The starting design is a nanobody modelled against ribosomal protein L30e, a component of the 50S subunit in DPANN archaea.

Target sequence: MAKKVEIGKEVTEIKKAIEVGKIVIGTQRTLKSLKLGRLKKIFLANNCPQRTKDDIEYYSKIANVEVVNLEEPNEELGTICKKQFSISVLSIPKEE

Starting design: QVQLVESGGGLVQAGGSLRLSCAASGSSSFLYAMGWYRQAPGKQRELVAAIDYSGDTAYADSVKGRFTISRGNAKNTVYLQMNSLSVEDTAVYYCAASRRYTAGSFYDPEAYDYWGQGTQVTVSS

Residues are numbered sequentially along each chain, not by an antibody scheme. Every structure and every statement about binding here is computed rather than measured.

The binder's CDR3 lies along a target strand, with R99 and Y101 pairing backbone to backbone with target N69 and V67. In CDR1, Y32 hydrogen-bonds to target E57 and N69, while D52, S54 and D56 of CDR2 gather around K61 on a target helix. Each design mutates the current lead, the best binder so far, which is initially this one.

## Design 1: S54W

Binder S54 rests against target K61 and hydrogen-bonds to it. With tryptophan here, the predicted interaction is far weaker than the current lead's. No reliable binding arrangement emerges, perhaps because the large ring crowds the polar groups around the lysine.

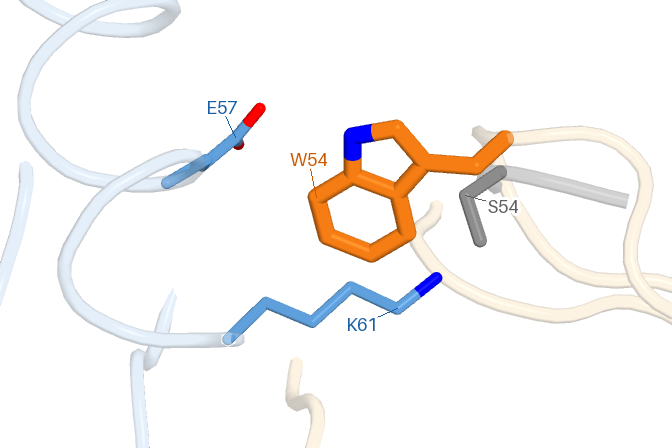
S54W near target E57 and K61, with the old side chain gray, the new one orange and target residues blue. Each close-up shows one of several predicted models, with close polar atoms joined by dashes; a bond that most other predictions lack is treated as absent in the text.

## Design 2: Y101W

Binder Y101 leans on target K61, besides pairing with V67. If tested, Y101W should come out about level with the current lead. Tryptophan loses the K61 contact but keeps the backbone bond, suggesting that the main chain matters more here. Tyrosine stays.

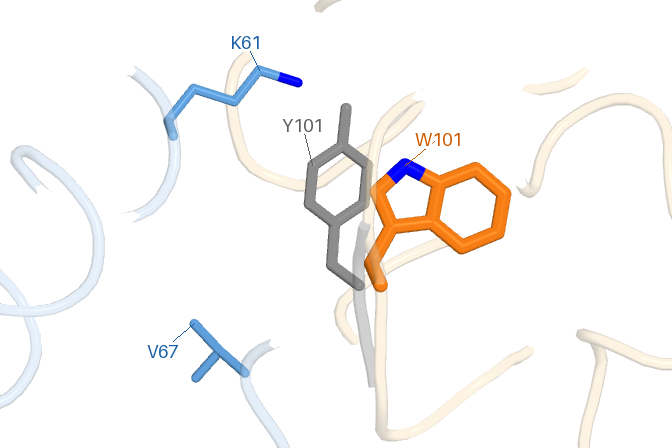
Y101W with target K61 and V67.

## Design 3: S54G

Glycine removes the serine hydroxyl that bonds to target K61. For this binder, S54G is predicted to hinder binding. The complex becomes uncertain, plausibly because CDR2 loses a polar contact and gains flexibility.

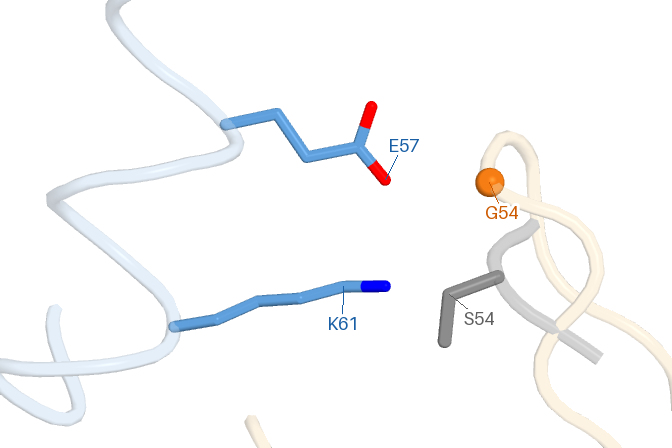
S54G with target E57 and K61.

## Design 4: S54N, R99F, R100M

Binder S54 bonds to target K61, R99 forms salt bridges with E10 and E71, and R100 pairs with E10 and touches V68. With all three replaced, predicted binding falls far below the current lead's. No dependable contacts can be read. Removing positive charge opposite the glutamates may contribute, but the mutations cannot be separated.

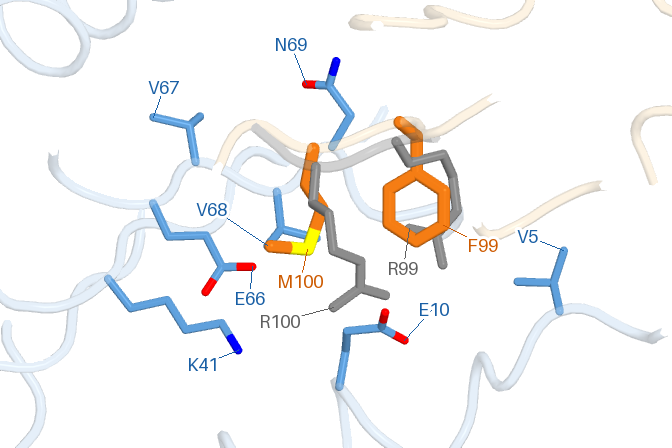
R99F and R100M laid onto the earlier design's pose, near target E10 and E66 to N69.

## Design 5: D52E

Binder D52 forms a salt bridge with target K61, and glutamate extends the same charge by one methylene. The modelled interaction loses much of its strength against the current lead. The binder has no clear placement, which suggests that the acid's reach matters as well as its charge.

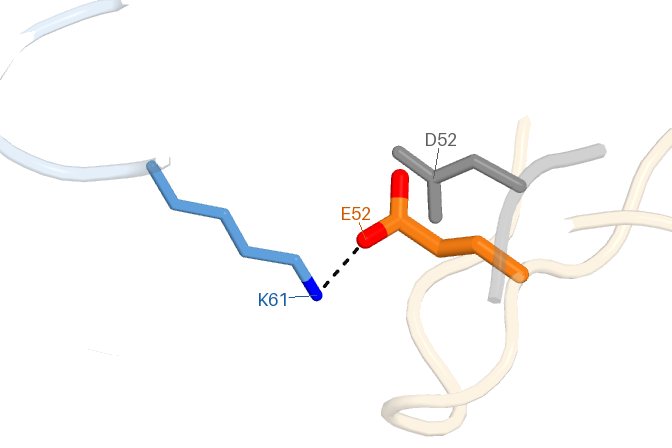
D52E with target K61.

## Design 6: F30Q, D52M, R100D

Binder F30 lies against target N69 and E71, D52 pairs with K61, and R100 pairs with E10. The triple mutant is expected to finish far behind the current lead. Its position on the target is unresolved. Losing the acid beside K61 and adding one near E10 are both possible causes.

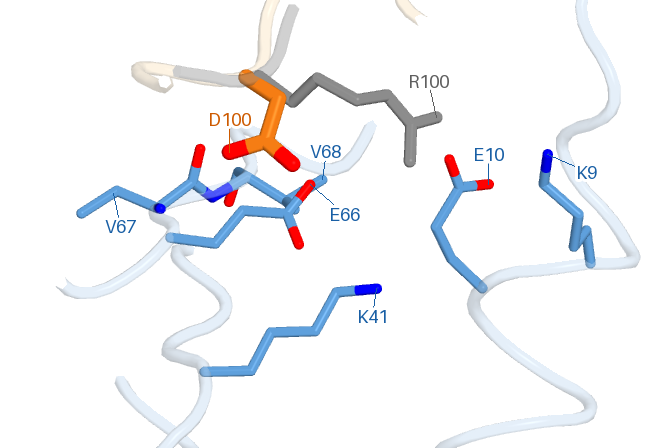
R100D laid onto the earlier design's pose, near target K9, E10, E66 and V68.

## Design 7: A33I

Binder A33, in CDR1, makes no lasting contact with the target. A33I is predicted to help binding, and this design becomes the current lead. Isoleucine has no steady target partner either, so contacts do not explain the gain. It may brace the loop carrying Y32.

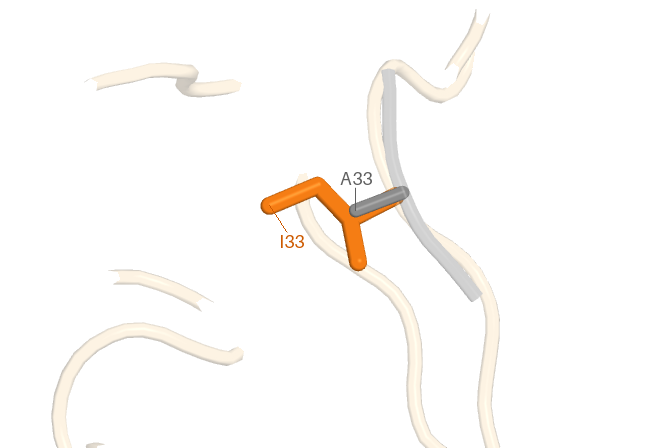
A33I, with no target residue close enough to be drawn.

## Design 8: R99T

Binder R99 bridges target E10 and E71 while bonding to the N69 backbone. Threonine weakens predicted binding relative to the current lead. Only the backbone pairing survives at this position. Neighbouring R100 gains salt bridges to target E10 and E66 but also approaches the positive K41, and apparently cannot compensate.

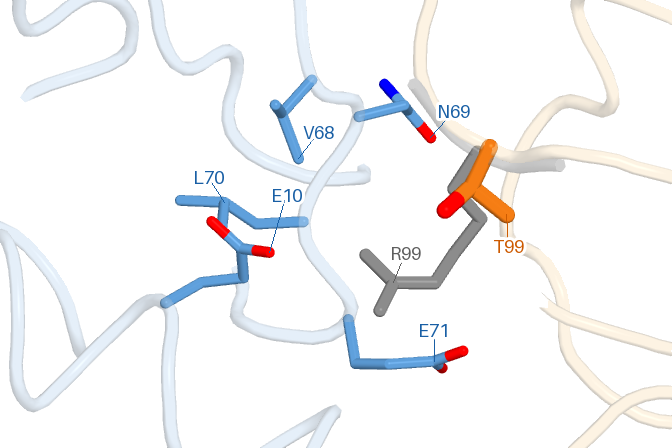
R99T with target E10, N69 and E71.

## Design 9: T102H

Binder T102, in CDR3, hydrogen-bonds to target N64 and touches E66. The histidine variant roughly keeps the predicted strength of the current lead and is not carried forward. It retains the E66 contact without the N64 bond, so that bond seems dispensable.

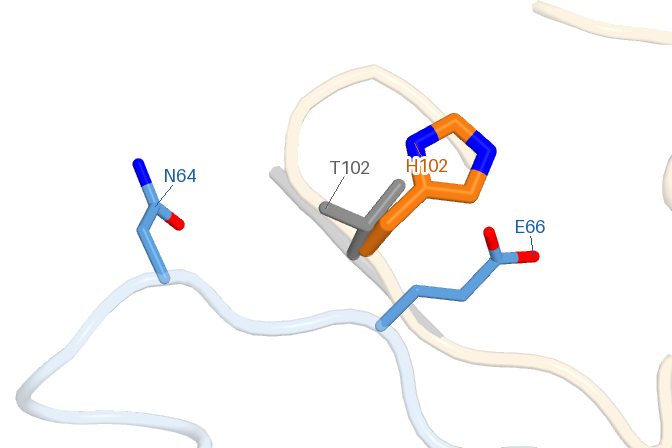
T102H with target N64 and E66.

## Design 10: S29I

Binder S29, in CDR1, only grazes target N46, N69, L70 and E71. If tested, S29I should fall far behind the current lead. The model yields no trustworthy complex. Such light contacts do not explain the loss, although a branched, greasy side chain may crowd the site or distort the loop.

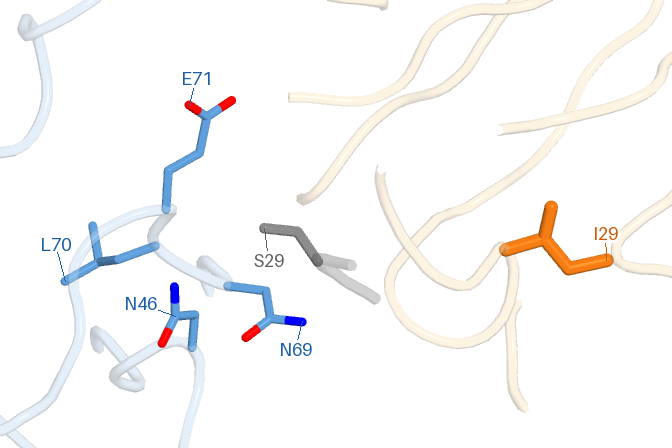
S29I laid onto the earlier design's pose, near target N46, N69, L70 and E71.

## Design 11: R100I

In the current lead, binder R100 rests on target V68. R100I is predicted to leave binding about the same, and arginine is retained. Isoleucine touches both V68 and E66, suggesting that nonpolar packing can serve here without a positive charge.

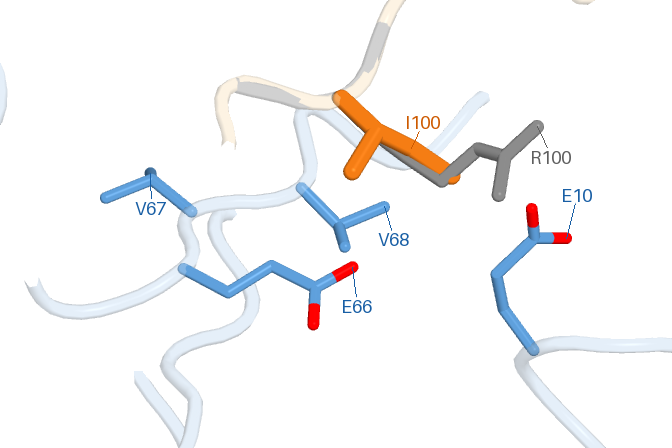
R100I with target E10, E66, V67 and V68.

## Design 12: R99K, R100K, D113G

Binder R99 engages target E10, N69 and E71, R100 touches V68, and D113 sits near the like-charged E10. Together, the mutations leave computed binding far weaker than the current lead's. K99 keeps N69 and E71 but loses E10, which pairs with K100, itself close to target K9. G113 makes no steady contact, and binder Y114 leaves target V5. Preserving the positive charges seems insufficient, though glycine could also loosen CDR3.

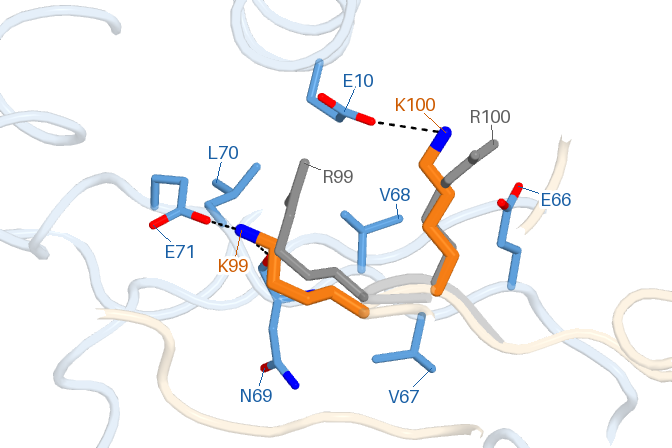
R99K and R100K with target E10, V68, N69 and E71.

## Design 13: S54T, R100K, Y114I

Binder S54 bonds to target K61, R100 touches V68, and Y114 meets V5 and hydrogen-bonds to E71. This variant's modelled interaction loses strength against the current lead. T54 keeps the K61 bond and K100 adds a salt bridge to E10, but I114 loses hold of the target. The missing tyrosine is a plausible cause, though no design isolates it.

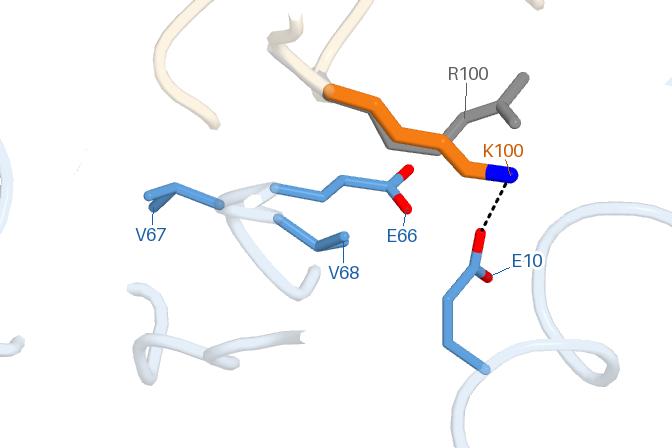
R100K with target E10, E66, V67 and V68.

## Design 14: T102L

Leucine replaces the threonine that bonds to target N64 and touches E66. T102L is expected to come out ahead of the current lead, and it is carried forward with A33I. Leucine lies against both N64 and E66. Since histidine also gives up the hydrogen bond, with neither gain nor loss, the advantage probably comes from a better aliphatic fit.

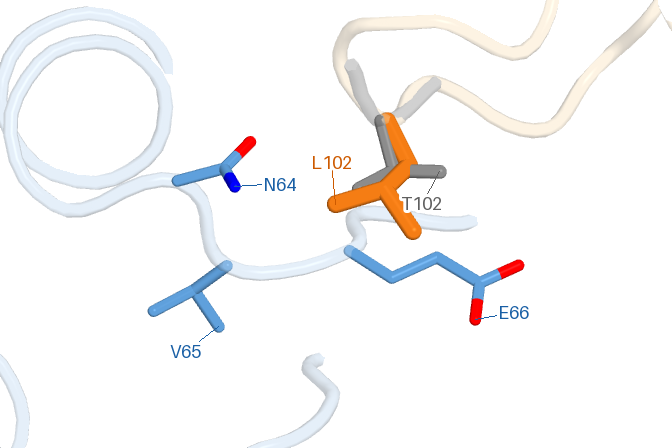
T102L with target N64, V65 and E66.

## Design 15: F30G, F106L, Y107S

Binder F30 now touches target N46 and N69 and bonds to N69 through its backbone, while F106 and Y107 in CDR3 have no stable target contacts. The combination is predicted to help binding, and all three mutations join the current lead. G30 keeps the backbone bond, and L106 and S107 remain unengaged. Elsewhere, binder R100 pairs with target E66 and moves clear of K9, L102 reaches V65, and R99 loses its E10 salt bridge. The loops may settle differently, but no single mutation can be credited.

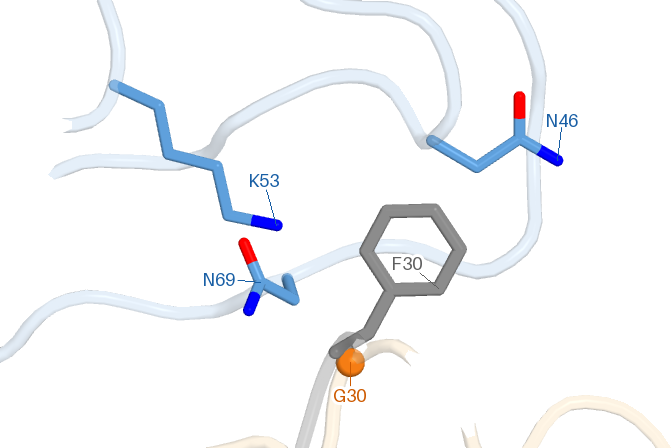
F30G with target N46, K53 and N69.

## Design 16: S54E

Binder S54 still hydrogen-bonds to target K61. With glutamate, predicted binding is weakened relative to the current lead, even though a salt bridge to K61 forms. Binder D52 and D56 already serve that lysine, so another, longer acid may bring crowding and repulsion.

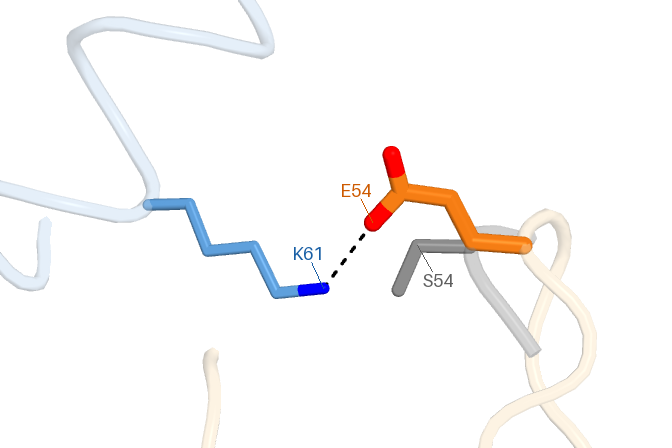
S54E with target K61.

## Design 17: R99I

Binder R99 bonds to the backbone of target N69 and L70 and lies against N69 and E71. The isoleucine variant's predicted interaction is far weaker than the current lead's. Only the main-chain pairing with N69 persists here, and the binder shifts on the target. Like threonine, isoleucine probably lacks the reach and hydrogen-bonding capacity to stand in for arginine.

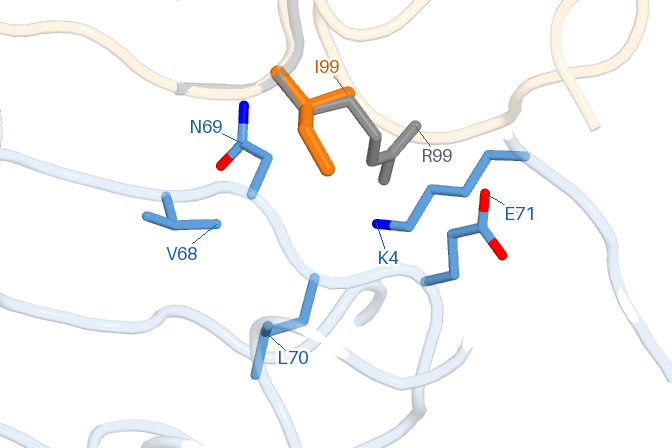
R99I with target K4, N69, L70 and E71.

## The resulting binder

The overall best is design 15, which carries F30G, A33I, T102L, F106L and Y107S. Its interface is modelled with confidence, and it is predicted to bind far better than the starting design.

Final sequence: QVQLVESGGGLVQAGGSLRLSCAASGSSSGLYIMGWYRQAPGKQRELVAAIDYSGDTAYADSVKGRFTISRGNAKNTVYLQMNSLSVEDTAVYYCAASRRYLAGSLSDPEAYDYWGQGTQVTVSS

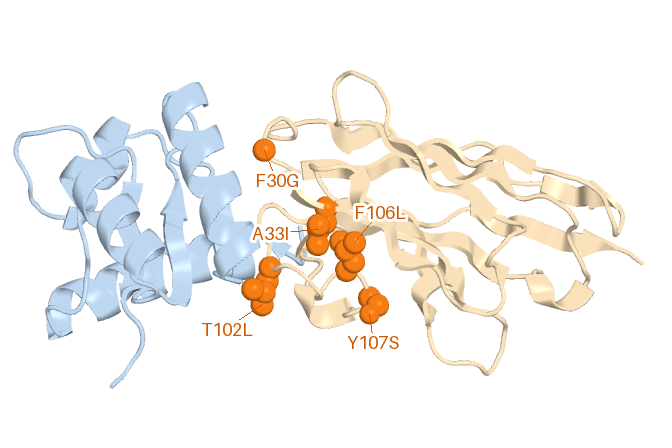
The whole final complex, with the target pale blue, the binder pale orange and side chains that differ from the start as orange spheres.

The predictions favor a binder that pairs its backbone with target V67 and N69 through positions 101 and 99. Arginine is preferred at 99 and leucine at 102, whereas 101 accepts tyrosine or tryptophan and 100 accepts arginine or isoleucine. Around target K61, they favor short polar side chains: aspartate at 52 and serine at 54, alongside the unvaried D56. Binder Y32 and Y53 bond to target E57, and Y114 to E71, although their individual contributions are untested. Away from direct contact, isoleucine is favored over alanine at 33, while position 30 can do without its ring, at least alongside the mutations at 106 and 107.

The changes the predictions disfavor are lengthening D52, enlarging or removing the S54 side chain, shortening R99, and placing a bulky branched residue such as isoleucine at 29.